# Designing a minibinder against a Blautia DUF5659 protein

The target is a DUF5659 domain-containing protein from the bacterium Blautia, and the sequence used here may be just one domain of it.

Target sequence: MQKKFQKAGLIKMNDLKLNKELYKYEDIILVTKVFSHLALIEVEEDNNYWKCRFKNCRYNTEQTELEFENYLIDYINSKGRKNDHL

The binding site is mostly helical. It includes the nonpolar V34, F35 and L38, the aromatic Y71 and Y75, and the acidic E67 and D74. Loops supply R58, Y59 and the tail ending at L86.

The starting design is a 69-residue minibinder: MKTKEELVEILKKRREESGGSSGAVHLFAPKVKDTDMKETAIEALKEMYDKGYIEEVTLKMAIDIIKSN

The predicted pose of the binder on its target:
């Protein structure tokens, strides 16, 4: 553990985990395209998670991950009825 | 069509509901189709920054997304 946690090379900034029960692949991919000017975002499937790796970030990687997740959550909430056909 | 003041109030409310983290980028980037709305969205984000509700890096990212669309 280093003092200045949040060192770019050690923290989980290379791997954002999104629970498959809460997030759909199609929504994640849409948001990766929205963020395409800010980072190269690679999505890998795990048993329970969509794992998102952020590369070549234009700005701070940790902040980019936070904004990506916030955007995704807000996007899903704003169109929830569309996904449920409700 | 929303005014800058309406967008600022929307962003403030969402920030409060999310515990200080807002989806401001979401409101402006992929859903802003009108060139006039892009400028209004950017001005709203600048006001959010001026008032201390969002950080400078957040403002820069949001503007970049809005302009790239």
């Amino acid at each position: 553990m280093q003092k200045k946690f949040q060192k770019a090379g050690l923290i989980k900034m290379n791997d954002l985990k999104l629970n498959k029960e809460l997030y759909k692949y199609e929504d994640i991919i849409l948001v990766t395209k929205v963020f395409s000017h800010l980072a190269l975002i690679e999505v890998e499937e795990d048993n329970n998670y969509w794992k998102c790796r952020f590369k070549n970030c234009r700005y701070n990687t940790e902040q980019t991950e936070l904004e990506f997740e916030n955007y995704l959550i807000d996007y899903i909430n704003s169109k929830g009825r569309k996904n449920d056909h409700l | 069509m929303k005014t800058k003041e309406e967008l600022v109030e929307i962003l403030k409310k969402r920030r409060e509901e999310s515990g200080g983290s807002s989806g401001a980028v979401h409101l402006f980037a992929p859903k802003v189709k009108d060139t006039d709305m892009k400028e209004t969205a950017i001005e709203a984000l600048k006001e959010m920054y001026d008032k201390g509700y969002i950080e400078e890096v957040t403002l820069k990212m949001a503007i970049d997304i809005i302009k790239s669309n």

Its second helix lies against the target's Y71 and D74, while its fourth covers L38, Y59 and E67. Each candidate modifies the baseline, meaning the best design so far. All structures and binding changes here are computational predictions, not experimental observations.

## 1. M61Q

Binder M61, in helix 4, nestles among the target's L38, Y59, Q63, T64 and E67. The M61Q variant is predicted to bind far less tightly than the baseline, and no reliable pose emerges. Glutamine is similar in length, but its polar amide probably makes a poor replacement in a spot this enclosed.

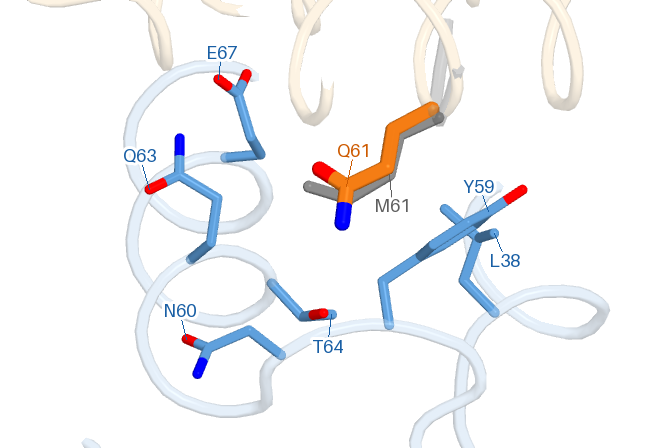
M61Q, laid onto the earlier design's pose, with the old side chain in gray, the new one in orange, and target residues including L38, Y59 and E67 in blue. Here and below, any dashes link polar atoms that lie close in one sampled model; a bond that most other predictions lack is treated as absent in the text.

## 2. E55L

E55 sits in a binder loop and only grazes target Q63. The model suggests that E55L leaves affinity much lower than before. The complex can no longer be placed with confidence. So faint a contact doesn't explain the loss, though the glutamate may help the loop hold its shape.

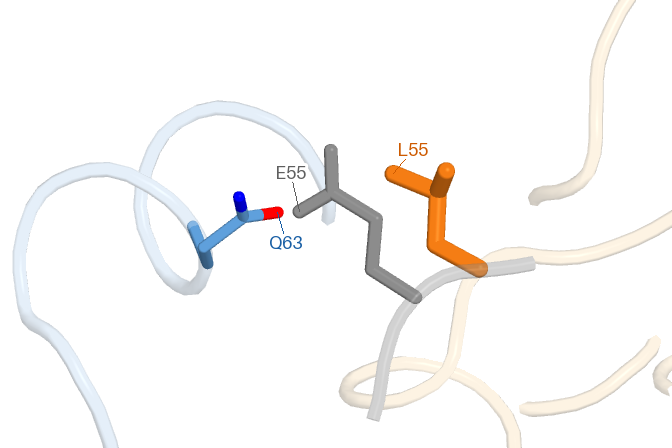
E55L beside target Q63.

## 3. V57E

V57, in binder helix 4, rests against target Y59 and Q63. The binder with V57E is a weaker predicted hit than the baseline, with an uncertain binding geometry. A charged, flexible side chain presumably fits this spot less well than a compact, nonpolar one.

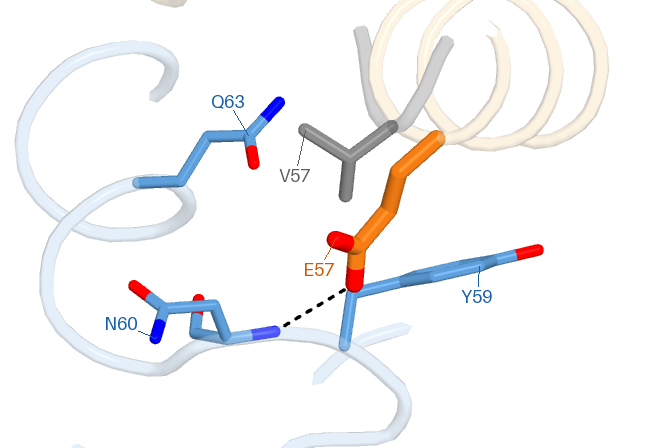
V57E near target Y59, N60 and Q63.

## 4. H26F

In binder helix 2, H26 lies against target Y71 and D74. The H26F variant is expected to bind less tightly than the baseline. Phenylalanine keeps Y71 and reaches F35 and E67, but leaves D74. Its ring cannot form histidine's hydrogen bonds, which may matter between two acidic residues.

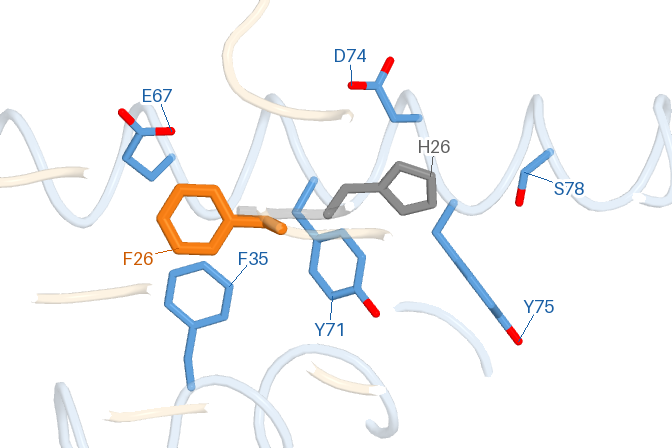
H26F among target residues including F35, E67, Y71 and D74.

## 5. E6Q + P30K

Binder E6, in helix 1, has no lasting contact with the target, while P30 in helix 2 touches target Y71. The model suggests that the pair raises affinity, and both substitutions join the baseline.

Q6 stays clear of the target, and K30 spans its V34 and Y71. Binder R14 also gains a hydrogen bond to the backbone of target L86. Lysine's long hydrocarbon stem and the removal of a helix-straining proline could both help, but neither substitution is tested alone.

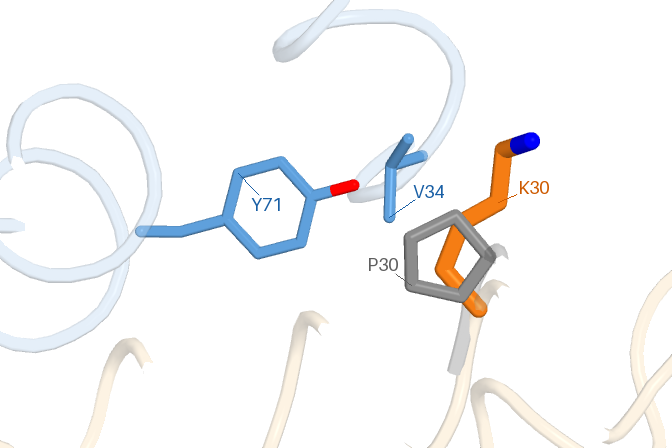
P30K with target V34 and Y71.

## 6. D64L

D64, in binder helix 4, forms a salt bridge with target R58, hydrogen bonds to Y59 and leans on L38. With D64L, the binder is a much weaker predicted hit, and no dependable pose is found. Leucine might suit L38, but it can make neither polar interaction, which is the likely cost.

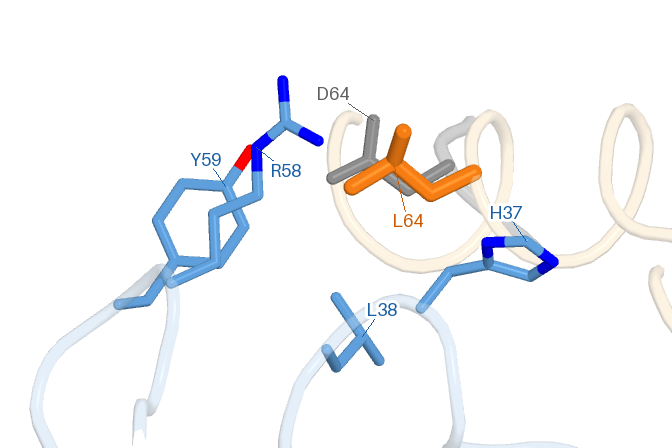
D64L facing target H37, L38, R58 and Y59.

## 7. D50K

D50 belongs to binder helix 3 and makes no steady target contact. The D50K variant is predicted to bind more tightly than the baseline, and takes its place. K50 doesn't engage the target either, so contacts offer no explanation. Reversing the charge might benefit the binder's fold or its long-range attraction to the site's acidic residues.

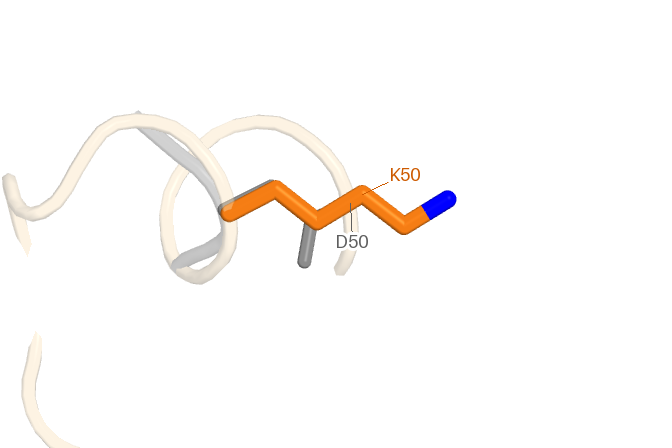
D50K, with no target residue close enough to draw.

## 8. K12L + V57I

Binder K12, in helix 1, is off the interface, while V57 touches target Y59 and Q63. The model suggests that these substitutions together leave affinity far lower.

L12 remains out of contact, and I57 keeps valine's partners. Binder G23 and F28 pick up target D74 and L86, respectively, while R14 loses its bond to L86. Isoleucine's extra bulk may shift the docking, but this candidate alone cannot assign the blame.

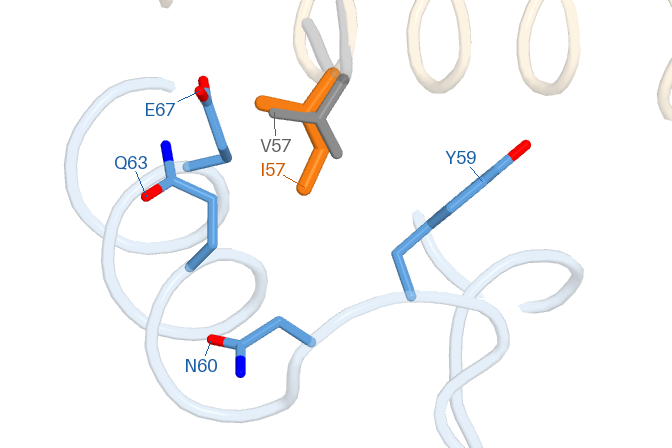
V57I alongside target Y59, N60, Q63 and E67.

## 9. D64G

Binder D64 links helix 4 to target R58 and Y59 and also touches L38. The binder with D64G is a far weaker computed hit than the baseline, without a trustworthy pose. Glycine removes the side chain and tends to loosen helices. Since leucine also fares poorly, the missing carboxylate is the likely common cause.

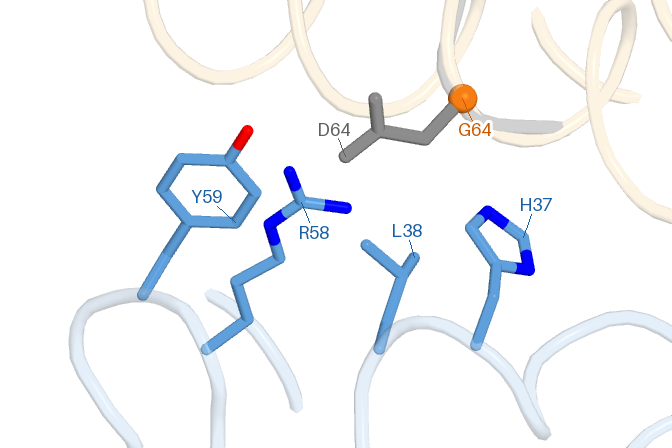
D64G opposite target H37, L38, R58 and Y59.

## 10. R14S + L27A

Binder R14, in helix 1, hydrogen bonds to the backbone of target L86, and L27 in helix 2 covers target Y71 and Y75. The double variant is predicted to bind much less tightly than the baseline.

S14 merely brushes target H85, and A27 keeps only Y71. Binder S21 and A24 lose their hydrogen bonds to D74, and K30 leaves Y71, while I10, E17 and F28 find contacts on the target's tail. Shrinking both side chains seems to unseat helix 2, though their effects can't be separated.

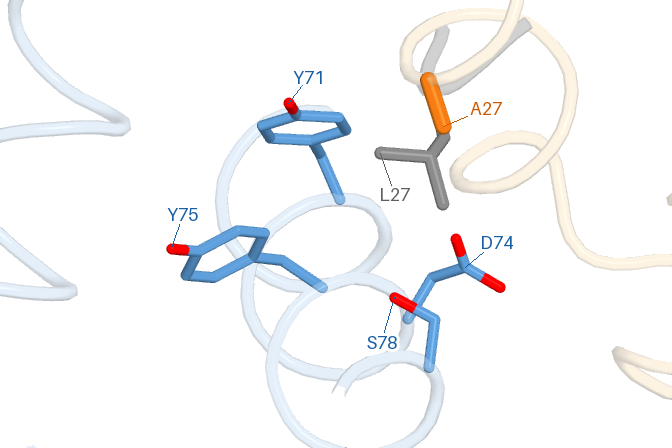
L27A near target Y71, D74, Y75 and S78.

## 11. K31T

K31, in binder helix 2, rests on target L86. The model suggests that K31T leaves affinity about where it was, so the baseline keeps lysine. Threonine still touches L86, binder F28 joins it, and R14 moves its hydrogen bond to the backbone of target D84. This contact apparently needs neither lysine's length nor its charge.

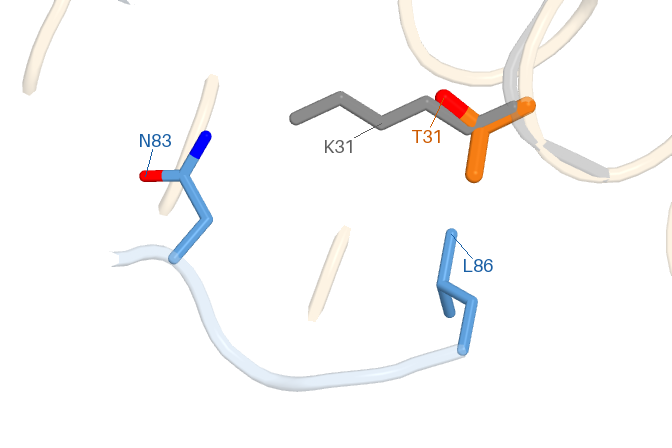
K31T with target N83 and L86.

## 12. N69F

N69, the binder's final residue, makes only glancing contact with target H37. The binder with N69F is a weaker predicted hit than the baseline. F69 finds no steady partner, while binder F28 gains target L86 and R14 loses it. The ring is probably left exposed, adding hydrophobic surface without burying any.

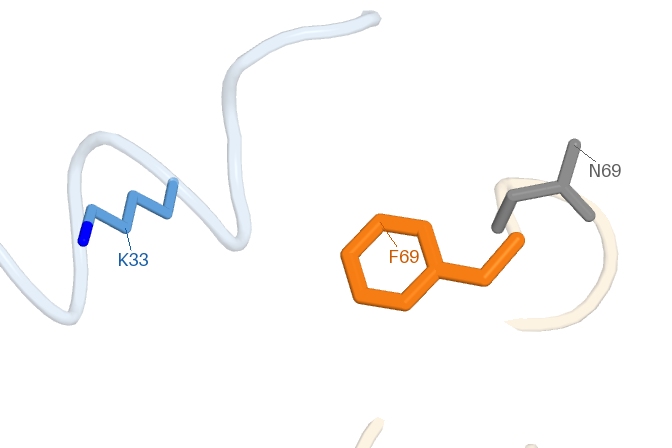
N69F near target K33.

## 13. T58D

T58, in binder helix 4, hydrogen bonds to target E67. The T58D variant is expected to bind far less tightly than the baseline, and its pose is unresolved. Aspartate replaces a hydroxyl donor with a negative charge, likely turning attraction to E67 into repulsion.

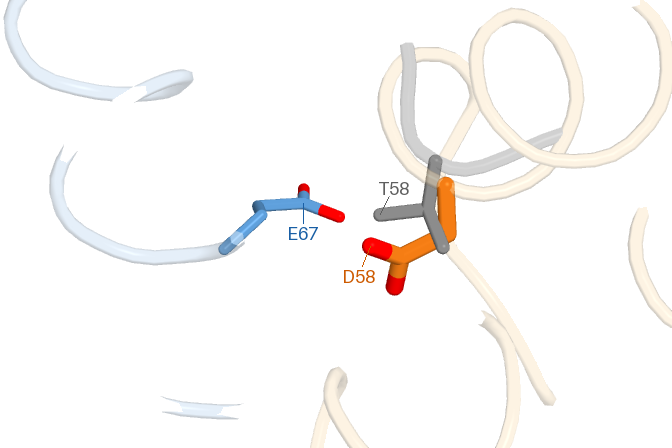
T58D laid onto the earlier design's pose, beside target E67.

## 14. S18E

S18, in binder helix 1, just skims target D74. The model suggests that S18E lowers affinity sharply. The glutamate forms a salt bridge with target R81, but also presses against D74. Crowding two negative charges together probably costs more than the bridge returns.

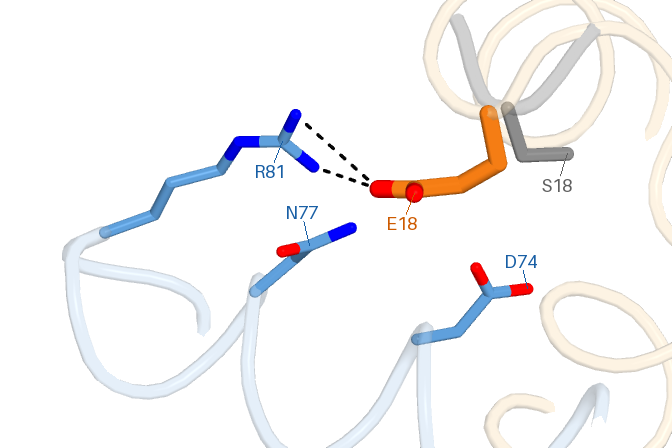
S18E with target D74, N77 and R81.

## 15. D64R

Binder D64 pairs with target R58, hydrogen bonds to Y59 and touches L38. With D64R, the binder is a much weaker predicted hit, and no convincing pose appears. Arginine would bring a bulky positive group up to R58. Like leucine and glycine, it lacks the carboxylate this position seems to need.

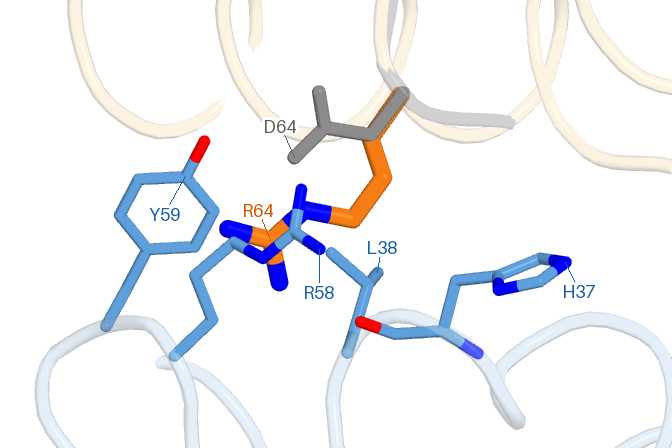
D64R laid onto the earlier design's pose, with target H37, L38, R58 and Y59.

## 16. R15Y

R15, in binder helix 1, has no persistent contact with the target. The R15Y variant is predicted to bind more tightly and becomes the baseline. Y15 has no steady target partner either, and neighboring R14 gives up its bond to target L86. The contacts don't account for the gain, which might come from packing within the binder.

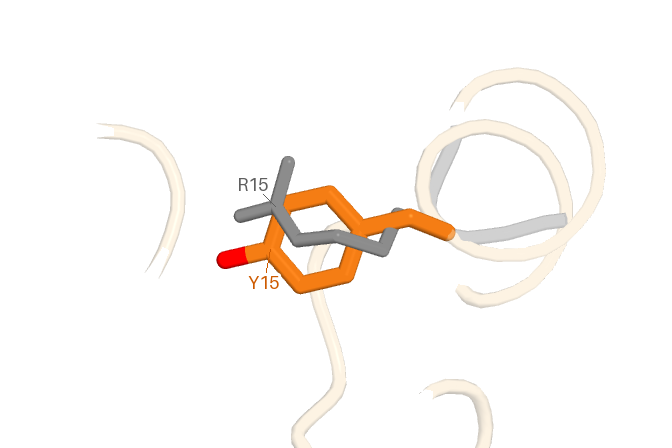
R15Y, with no target residue near enough to show.

## 17. R14Y + A24L

Binder R14 now hydrogen bonds to target N83, and A24 in helix 2 bonds through its backbone to target D74. The model suggests that the two substitutions leave affinity much lower than before.

Y14 bonds to target D84 and touches L86, while L24 keeps the backbone bond and presses on D74. Binder S22, G23 and K31 gain polar contacts, but L27 loses target Y75 and K30 loses Y71. The added bulk may pull helix 2 away from those rings, and either substitution could be responsible.

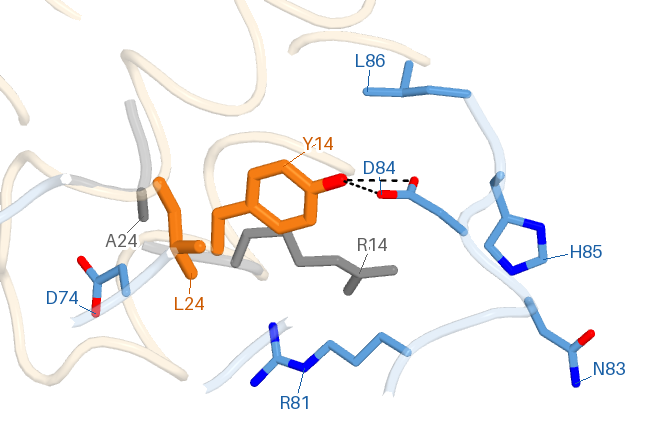
R14Y + A24L with target residues including D74, N83, D84 and L86.

## 18. K12L

Binder K12, in helix 1, makes no steady target contact. The binder with K12L is a comparable predicted hit to the baseline, which stays unchanged. L12 also remains off the interface. This points to V57I as the likelier cause of the drop in candidate 8, although the baseline has since gained R15Y.

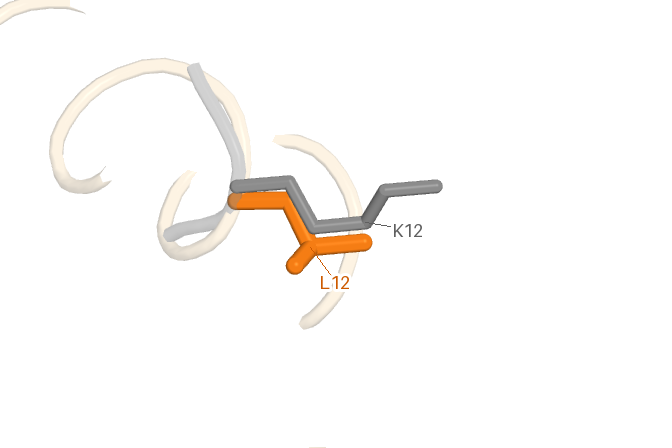
K12L, with no target residue within drawing range.

## What this target wants

The best design is candidate 16, carrying E6Q + R15Y + P30K + D50K. It has a confidently modelled interface and is predicted to bind far better than the start.

Final sequence: MKTKEQLVEILKKRYEESGGSSGAVHLFAKKVKDTDMKETAIEALKEMYKKGYIEEVTLKMAIDIIKSN

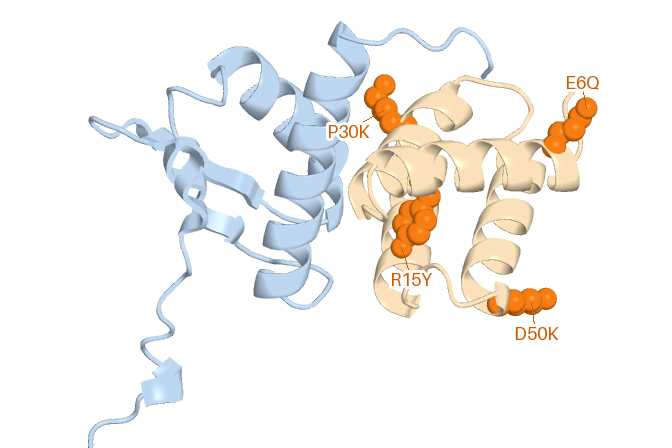
The final complex, with the target in pale blue, the binder in pale orange, and side chains that differ from the start as orange spheres.

In binder helix 4, the predictions favor keeping the original chemistry: compact V57 against target Y59 and Q63, a hydroxyl at 58 for E67, nonpolar M61 among L38, Y59 and T64, and a carboxylate at 64 for R58 and Y59.

In helix 2, they favor H26, whose polar ring ends up hydrogen bonding to target E67 while touching Y71. Binder L27 and K30 cover the target's Y71, Y75 and V34, while S21 and the A24 backbone bond to D74, although these positions are never varied alone. Contacts with the target's tail look more adaptable, and binder position 31 accepts lysine or threonine. Away from the interface, K50 and Y15 each improve predicted binding for reasons that remain unclear.

The predictions argue against acidic side chains next to target E67 or D74, a polar amide at binder position 61, charge or probably extra bulk at 57, and losing the carboxylate at 64. They also disfavor hydrophobic replacements for the binder's loop residues E55 and N69, and changes that trade coverage of target Y71 and Y75 for contacts with its tail.